Reading a Mixed Surface: A Nanobody Loop on a YchJ Family Protein

The site considered here poses a mixed chemical problem. Aromatic and aliphatic side chains lie close to acidic and basic ones, so a binder must bury greasy surface without leaving charges unanswered. The target is a YchJ family protein from the Alteromonas/Salinimonas group, and the sequence shown may be only one domain of it. The binder is a nanobody, a single antibody domain that reaches its target largely through three loops, CDR1 to CDR3. The structures are computed models, and the verdicts on binding come from predicted interface scores, not from measured affinities. Residues are numbered sequentially along each chain.

Target sequence: MRCYCCSSLLYADCCEPIVDKHEAASTAEALMRSRFTAYCLQKYQYIVDTYSADERAGLIAEDIAKSAADTRWFALNINETNTAAQTVEFSAFFFEKNKTGKLHETSEFVLENNQWRYRSGTIHNDSGMMKIGRNDPCPCLSNKKFKQCCAQTK
Starting nanobody sequence: QVQLQESGGGSVQPGGSLTLSCAASGYTSFIDVMGWFRQAPGKENEGVAAISTDDGSTTYADSVKGRFTISRDNAKDTVYLRMNSLKPEDTAIYYCASRIKYILNAPPETYWGQGTQVTVSS

A model of the two together, with the target as the first chain:
């Protein structure tokens, strides 16, 4: 099956080894993709475990699950990576009730014991509820119209 | 990165009315609750009124029920607190607050305005 993170790879060749088989992400981008996949799969302990140590304190998976209960993430676009700054800029798309939204964030990552961890992020002001035209290309980069792709999975 | 701007405070006599407003700007799309708190000198913050941005449901402190009304202008990300039948004990600094829900990489956070003074005295 196609990976949840909307890479051109199959799930088994992309996020599955990292999320389910505990292999280390090779880059900050790979960690970001794996965290998005974990949100899609509701694997919230993985989210807690992949925060940097200084940001992990006080987080529990149950709180993340409760807050995310009405949100379903369905597409991820990596806008830019900056290896020197250890940042990934992305747009993540979600359904909430009958509405569609976008989170546009530049996230900072760090290496701890040679493993990538999420540290913090800056949310861009174009984030929010949005409309996607039924005949627009699907944000998941499948090359299908939205109505024939992610719109049906609502 | 939510900024909140309160206005409408001032002085009135007992029994008078005031309407406070709070305009939200910046990252406003994930605000799930907006509301008002107040703090009288030497006292703790007290929740006054809140409104859900999702379904418009409202809550009020017992001390203000029937006298205060919270409302929201969805188009302008602005909430209002209409205060009727004001009493000296309503004298306080009133703070607008907004909460953003947990999204992908961040826990819920509450943002506060600078506050606006309401004084009720004869």
């Amino acid at each position: 099956m196609r990976c949840y993170c909307c890479s051109s790879l199959l799930y088994a060749d992309c996020c599955e080894p990292i999320v389910d088989k505990h292999e280390a992400a090779s880059t900050a981008e790979a960690l970001m993709r794996s965290r998005f996949t974990a949100y899609c799969l509701q694997k919230y302990q993985y989210i807690v475990d992949t925060y940097s140590a200084d940001e992990r304190a006080g987080l529990i998976a149950e709180d993340i699950a409760k807050s995310a209960a009405d949100t379903r993430w369905f597409a991820l676009n990596i806008n830019e990576t900056n290896t020197a700054a250890q940042t990934v800029e992305f747009s993540a798309f979600f359904f909430e009730k009958n509405k569609t939204g976008k989170l546009h964030e530049t996230s900072e990552f760090v290496l701890e014991n040679n493993q990538w961890r999420y540290r913090s992020g800056t949310i861009h002001n174009d984030s929010g509820m949005m409309k996607i035209g039924r005949n627009d290309p699907c944000p998941c980069l499948s090359n299908k119209k939205f109505k024939q792709c992610c719109a049906q999975t609502k | 990165q939510v900024q909140l701007q309160e206005s409408g405070g001032g002085s009135v006599q007992p029994g008078g009315s005031l309407t406070l407003s709070c305009a939200a700007s910046g990252y406003t799309s994930f605000i799930d609750v907006m509301g008002w708190f107040r703090q009288a000198p030497g006292k703790e913050n007290e929740g006054v009124a809140a409104i859900s941005t999702d379904d418009g449901s409202t809550t009020y402190a017992d001390s203000v029920k029937g006298r205060f009304t919270i409302s929201r202008d969805n188009a302008k990300d602005t909430v209002y607190l209409r205060m009727n039948s004001l009493k000296p004990e309503d004298t306080a600094i009133y703070y607008c607050a907004s909460r953003i829900k947990y999204i992908l990489n961040a826990p819920p956070e509450t943002y506060w305005g600078q506050g606006t003074q309401v004084t009720v005295s004869s």

In the starting model, CDR3 supplies most of the contact. The binder's Leu104 sits among the target's Phe36, Tyr39, Trp73, Phe90 and Leu103. Beside it, Asn105 hydrogen-bonds to Arg35, makes a backbone hydrogen bond to Tyr51 and touches Tyr118. Ile103 meets Leu103 and Ile123, Tyr102 lies against Ile64 and Ser67, and Lys101 forms a salt bridge with Glu96. From CDR1, Tyr27, Ser29 and Phe30 touch the target; from CDR2, Asp54 pairs with Lys97. This design is the first running best.

Trial 1 makes one CDR3 mutation, Ala106→Arg. If you make Ala106→Arg in this binder, binding to the target is predicted to stay about where it was. Ala106 only grazes the target's Tyr51. Arg106 makes a backbone hydrogen bond to Tyr51, while its side chain hydrogen-bonds to the backbone of Gly121 and touches Ile123. Elsewhere, Ser29 loses Gly128 and Tyr102 loses its backbone hydrogen bond to Ser67, which may offset the gain. The starting design remains the running best.

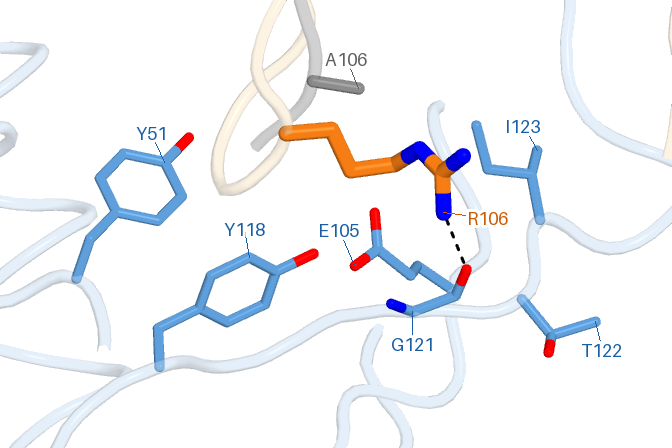
Ala106→Arg, with the old side chain in gray, the new one in orange and target residues including Tyr51, Gly121 and Ile123 in blue. In every panel, a dashed line is a polar contact in that particular model; only those that persist from model to model count as bonds in the text.

Trial 2 changes the center of CDR3 with Leu104→Asp. In this model, Leu104→Asp is predicted to render the binder less sticky toward the target. Leu104 had been in contact with Phe36, Tyr39, Trp73, Phe90 and Leu103. The model gives no dependable placement for Asp104, so its new contacts cannot be described. A likely reason for the loss is that a negative charge is poorly suited to such a nonpolar, aromatic setting. The mutation is not kept.

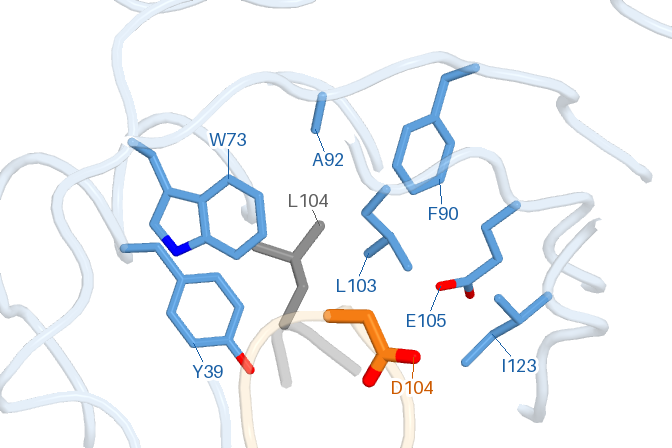
Leu104→Asp, with target residues including Tyr39, Trp73, Phe90 and Leu103.

Trial 3 combines Tyr27→Leu/Leu104→Ser/Asn105→Asp, again on the starting design. According to the structural model, this trio decreases predicted binding to the target. The residues replaced are Tyr27, which touches Ile123 and Ser127; Leu104, in its greasy pocket; and Asn105, with its links to Arg35, Tyr51 and Tyr118. None of the replacements is placed reliably. Serine is small and polar where leucine was nonpolar, which may contribute, but the trial cannot divide the blame among three changes. The starting design stays in place.

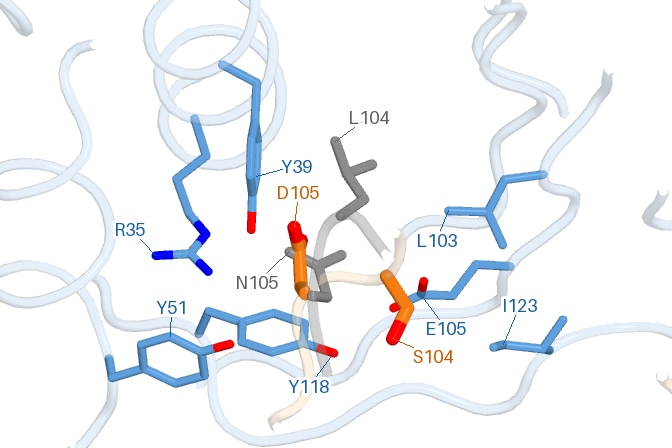
Asn105→Asp and Leu104→Ser, with target residues including Arg35, Tyr39, Tyr51 and Tyr118.

Trial 4 makes the CDR3 mutation Tyr102→Arg. The Tyr102→Arg variant's predicted affinity for the target increases. Tyr102 touched Ile64 and Ser67 and made a backbone hydrogen bond to Ser67. Arg102 still touches both residues, adds Leu59 and hydrogen-bonds to Tyr51. Nearby, Ile103 gains Trp73, while Ser29 loses Gly128. Arginine's long side chain, polar at its tip, plausibly suits a place that offers both nonpolar and polar partners. Arg102 is carried forward in the new running best.

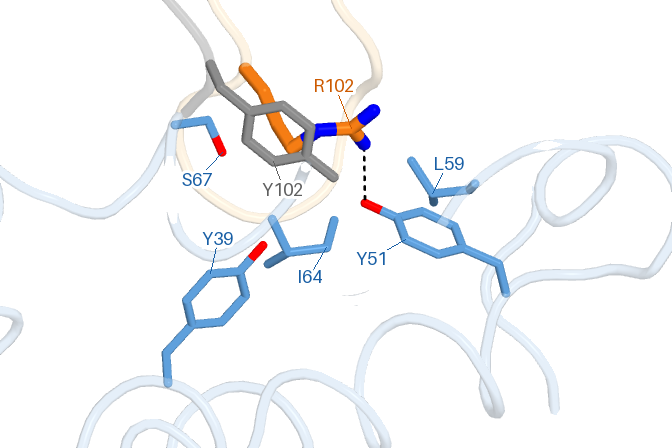
Tyr102→Arg, with target residues including Tyr51, Leu59, Ile64 and Ser67.

Trial 5 combines Phe30→Leu/Arg102→Leu/Asn105→Asp. If you make these three mutations in this binder, predicted binding to the target goes down by a large margin. In the running best, Phe30 meets Phe94, Leu103, Ser127 and Gly128; Arg102 reaches Tyr51, Leu59, Ile64 and Ser67; and Asn105 holds Arg35, Tyr51, Met32 and Tyr118. The model offers no trustworthy position for any replacement. Leucine at 102 cannot supply arginine's side-chain hydrogen bond, one possible contributor, but the individual effects remain unknown. All three mutations are dropped.

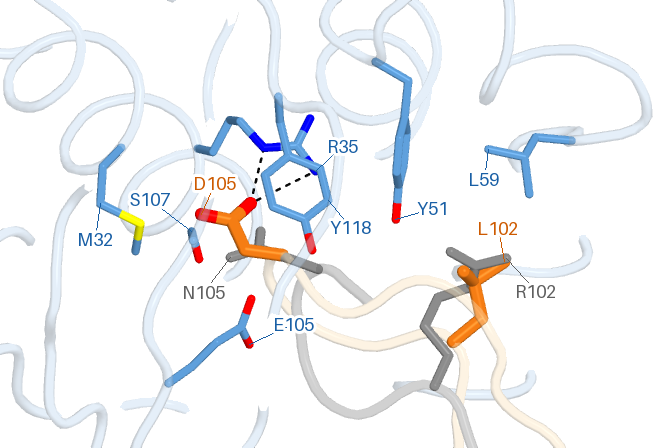
Asn105→Asp and Arg102→Leu, with target residues including Arg35, Tyr51, Leu59 and Tyr118.

Trial 6 combines Ser29→Asp/Lys101→Arg/Ile103→Lys, one in CDR1 and two in CDR3. In this model, the three together are predicted to render the binder stickier toward the target. Ser29 had little contact with Gly128 and Met129; Asp29 touches both, and its side chain hydrogen-bonds to the backbone of Met129. Arg101 preserves the salt bridge to Glu96. Lys103 keeps Trp73 and Leu103 and adds Phe94, a hydrogen bond to Thr71 and a salt bridge to Glu96. The added polar contacts may help, though no single mutation can claim the gain. All three join Arg102 in the new running best.

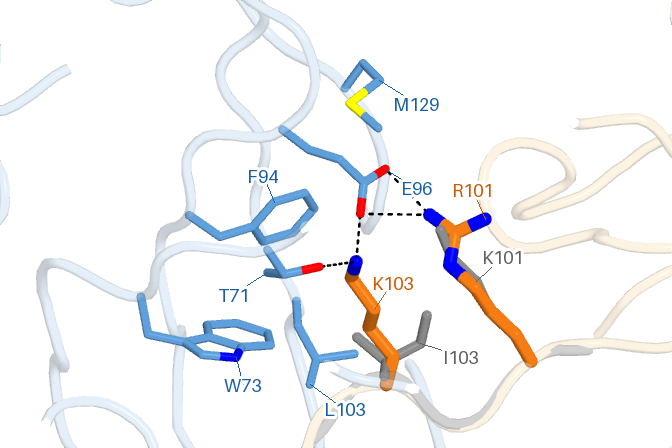
Ile103→Lys and Lys101→Arg, with target residues including Thr71, Trp73, Phe94 and Glu96.

Trial 7 pairs Asp29→Lys/Arg102→Trp. According to the structural model, this pair greatly decreases predicted binding to the target. Asp29 had touched Gly128 and Met129 and hydrogen-bonded to the latter's backbone; Arg102 had hydrogen-bonded to Tyr51 and touched Ile64. Neither new side chain has a pose that can be trusted. One mutation reverses a charge and the other replaces a charged chain with a bulky aromatic one. Either could be harmful, and the trial does not separate them. The running best is unchanged.

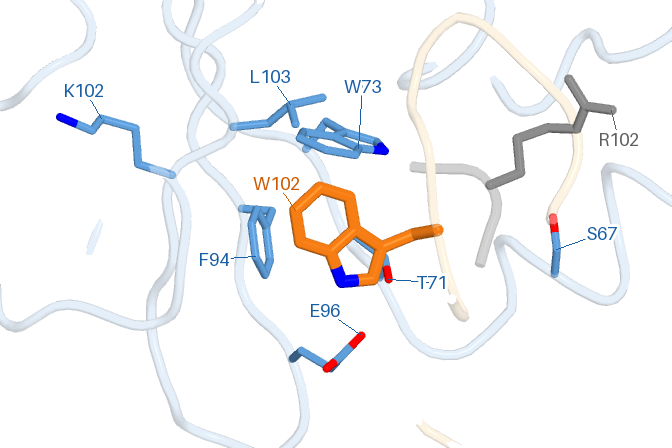
Arg102→Trp, with target residues including Ser67, Trp73, Phe94 and Glu96.

Trial 8 returns to position 106 with Ala106→Ile. The Ala106→Ile variant's predicted affinity for the target is maintained, near enough. Ala106 makes a backbone hydrogen bond to Tyr118. Ile106 instead touches Glu105, Gly121 and Ile123, while the neighboring Lys103 loses Trp73. The extra nonpolar contact may simply be balanced by what disappears. Alanine remains at 106.

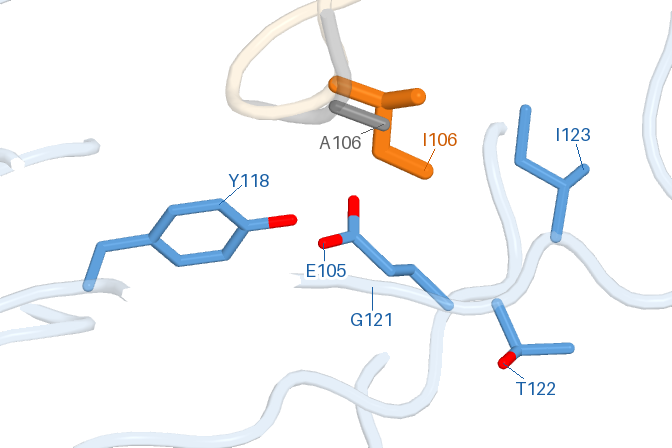
Ala106→Ile, with target residues including Glu105, Tyr118, Gly121 and Ile123.

Trial 9 makes Leu104→Phe. If you make Leu104→Phe in this binder, predicted binding to the target goes down sharply. Phe104 still meets Phe36, Tyr39, Trp73, Phe90 and Leu103, and adds Met32. However, Leu104's backbone hydrogen bond to Tyr39 is gone, Arg102 loses Ile64 and Lys103 loses Trp73. The larger ring may be too big for the space, disturbing its neighbors even as it adds a contact. Leu104 is retained.

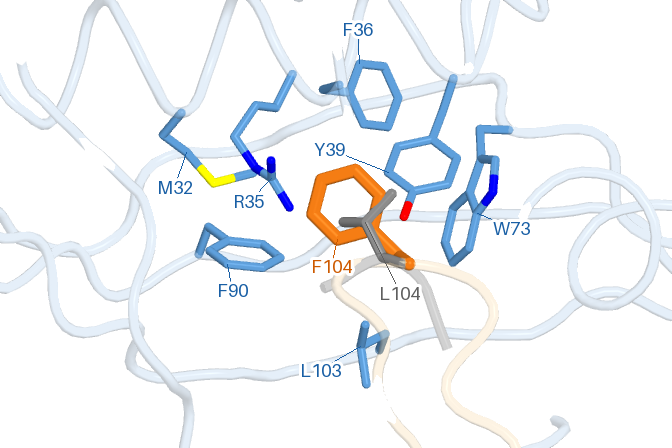
Leu104→Phe, with target residues including Met32, Phe36, Tyr39, Trp73 and Phe90.

Trial 10 pairs Lys103→Arg/Asn105→Thr. In this model, the pair is predicted to render the binder far less sticky toward the target. Arg103 keeps the salt bridge to Glu96 but loses Lys103's contacts with Thr71, Trp73, Phe94 and Leu103. Thr105 gives up Arg35 and the backbone hydrogen bond to Tyr51. In exchange it touches Met32, Phe90 and Tyr118, hydrogen-bonds to Glu105 and Ser107, and makes a backbone hydrogen bond to Tyr118. The new polar contacts evidently do not compensate in the prediction, but the two mutations cannot be judged separately. Neither is kept.

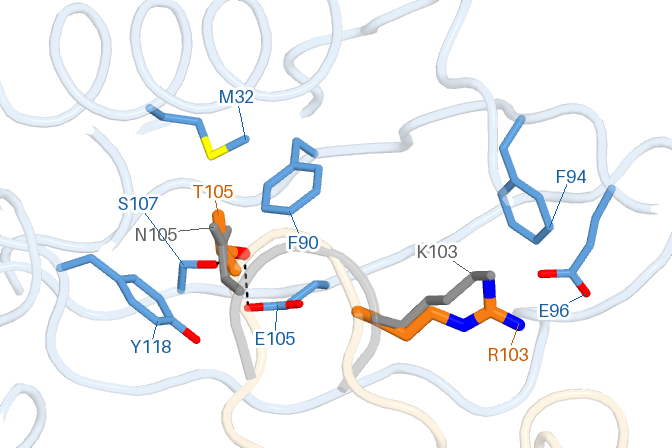
Asn105→Thr and Lys103→Arg, with target residues including Phe90, Glu96, Glu105 and Ser107.

Trial 11 tests position 105 alone, with Asn105→Ser. According to the structural model, Asn105→Ser decreases predicted binding to the target. Asn105's hydrogen bond to Arg35, backbone hydrogen bond to Tyr51 and contact with Tyr118 give way to faint touches on Tyr39, Tyr51 and Tyr118. Arg102 also loses Ile64, and Lys103 loses Leu103. Serine's shorter side chain probably reaches too little of the target. Asn105 stays.

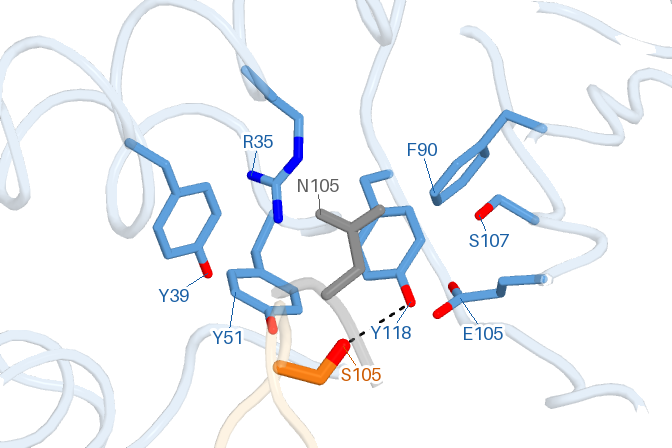
Asn105→Ser, with target residues including Arg35, Tyr39, Tyr51 and Tyr118.

Trial 12 combines Arg101→Tyr/Leu104→Asp/Asn105→Thr. The triple variant's predicted affinity for the target decreases greatly. It removes the residues responsible for the Glu96 salt bridge, the greasy contacts around Trp73 and the hydrogen bonds to Arg35 and Tyr51. The model cannot place the replacements with confidence. Aspartate at 104 again puts a charge in nonpolar surroundings, a probable contributor given its poor showing alone, but the shares of the other two are unresolved. The running best stands.

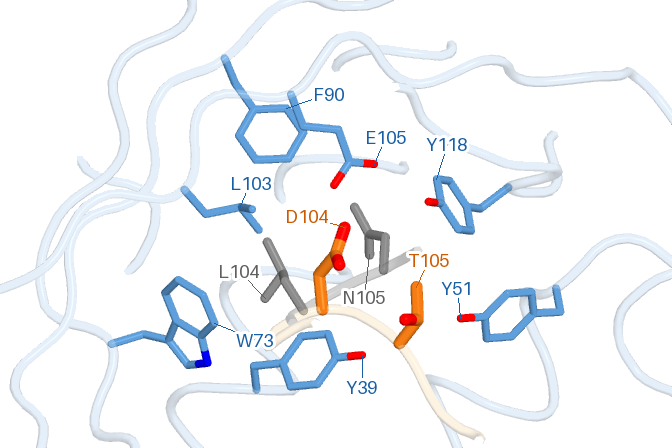
Leu104→Asp and Asn105→Thr, with target residues including Tyr39, Tyr51, Trp73 and Tyr118.

Trial 13 makes Lys103→Ile, restoring the starting residue at this position. If you make Lys103→Ile in this binder, predicted binding to the target goes up. Ile103 keeps Trp73 and Leu103 but gives up Phe94, the hydrogen bond to Thr71 and the salt bridge to Glu96; Leu104 also loses Phe36. The contact list alone would not foretell a gain. Perhaps a nonpolar side chain is simply better suited to Trp73 and Leu103. Ile103 enters the new running best beside Asp29, Arg101 and Arg102.

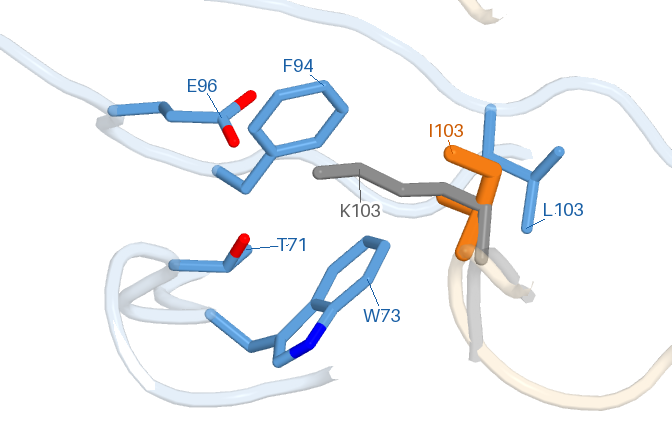
Lys103→Ile, with target residues including Thr71, Trp73, Glu96 and Leu103.

Trial 14 tries Ala106→Arg again, now on this changed background. In this model, Ala106→Arg is predicted to render the binder about as sticky toward the target as before. Ala106 has only slight contact with Glu105 and Tyr118. Arg106's side chain hydrogen-bonds to the backbone of Gly121 and touches Ile123. Ile103 gains Phe94 and Leu104 gains Phe36, while Tyr27 loses Ser127. Why these gains bring no clear benefit is not evident from the contacts. Alanine stays at 106.

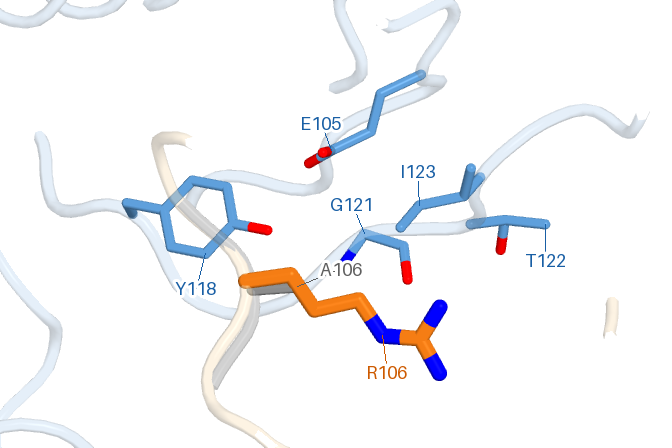
Ala106→Arg on the later background, with target residues including Glu105, Tyr118, Gly121 and Ile123.

Trial 15 makes Ile100→Thr, near the start of CDR3. According to the structural model, Ile100→Thr leaves predicted binding to the target roughly unaffected. Neither side chain has a lasting contact with the target, which fits the small effect. Around it, Arg102 gains Leu59, Ile103 gains Phe94 and Leu104 gains Phe36, while Tyr27 loses Ser127. The running best keeps Ile100.

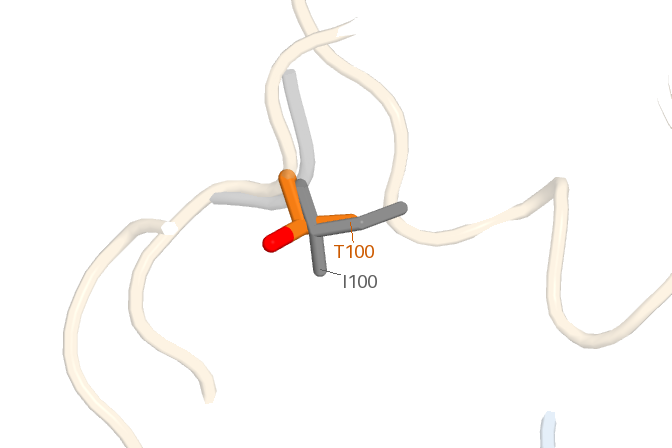
Ile100→Thr, a position with no target residue close enough to be drawn.

Trial 16 joins Ile100→Thr/Ala106→Arg. The double variant's predicted affinity for the target increases. Thr100 still makes no steady contact. Arg106 now forms a salt bridge with Glu55 and touches Ser120, Gly121 and Ile123; Arg102 gains Leu59, and Tyr27 loses Ser127. The pairing of opposite charges at Glu55 may help. Since each mutation alone left the prediction about level, the gain belongs to the pair, and how Thr100 contributes is unclear. Both are carried forward.

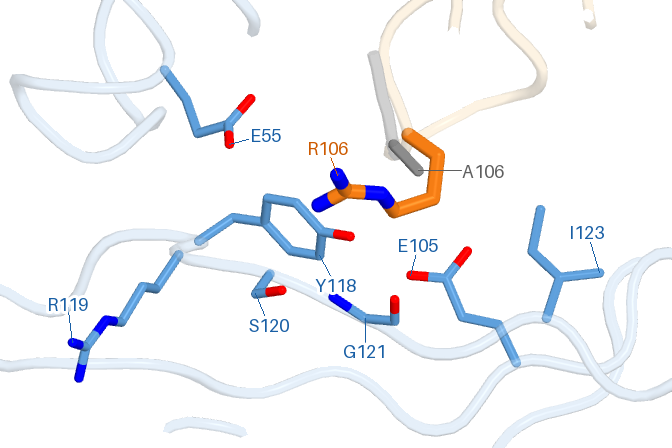
Ala106→Arg in the double variant, with target residues including Glu55, Ser120, Gly121 and Ile123.

The overall best is this last design, which differs from the start by Ser29→Asp/Ile100→Thr/Lys101→Arg/Tyr102→Arg/Ala106→Arg. It is predicted to bind far better than the starting design, and its modelled interface is confident.

Final nanobody sequence: QVQLQESGGGSVQPGGSLTLSCAASGYTDFIDVMGWFRQAPGKENEGVAAISTDDGSTTYADSVKGRFTISRDNAKDTVYLRMNSLKPEDTAIYYCASRTRRILNRPPETYWGQGTQVTVSS

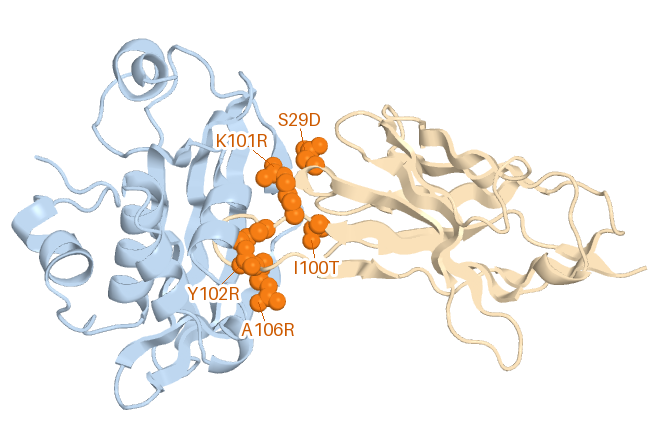
The whole final complex, with the target in pale blue, the binder in pale orange and the side chains that differ from the start as orange spheres.

What the predictions favor at this target is a nonpolar center with well-matched polar contacts around it. Position 104 wants leucine: aspartate and phenylalanine each lose when tested alone, so both charge and extra bulk are best avoided. Position 105 wants asparagine, which links to Arg35 and Tyr51; serine alone is worse, while threonine and aspartate appear only in losing combinations. Position 103 favors isoleucine over lysine in the later background, against Trp73 and Leu103. Position 102 favors arginine over tyrosine, with leucine and tryptophan seen only in losing combinations. At 101, a basic residue answers Glu96, though arginine's advantage over lysine is not isolated. At 29, aspartate arrives in a winning trio and lysine in a losing pair, so its value is likely but unproven. Position 106 tolerates alanine, isoleucine or arginine, and arginine pays off only together with Thr100. Phe30 and Tyr27 are best left alone for now, since their replacements were tried only within losing groups, and Asp54, paired with Lys97, is untested. Above all, a longer contact list does not guarantee a better prediction: a side chain has to suit its surroundings in size and polarity.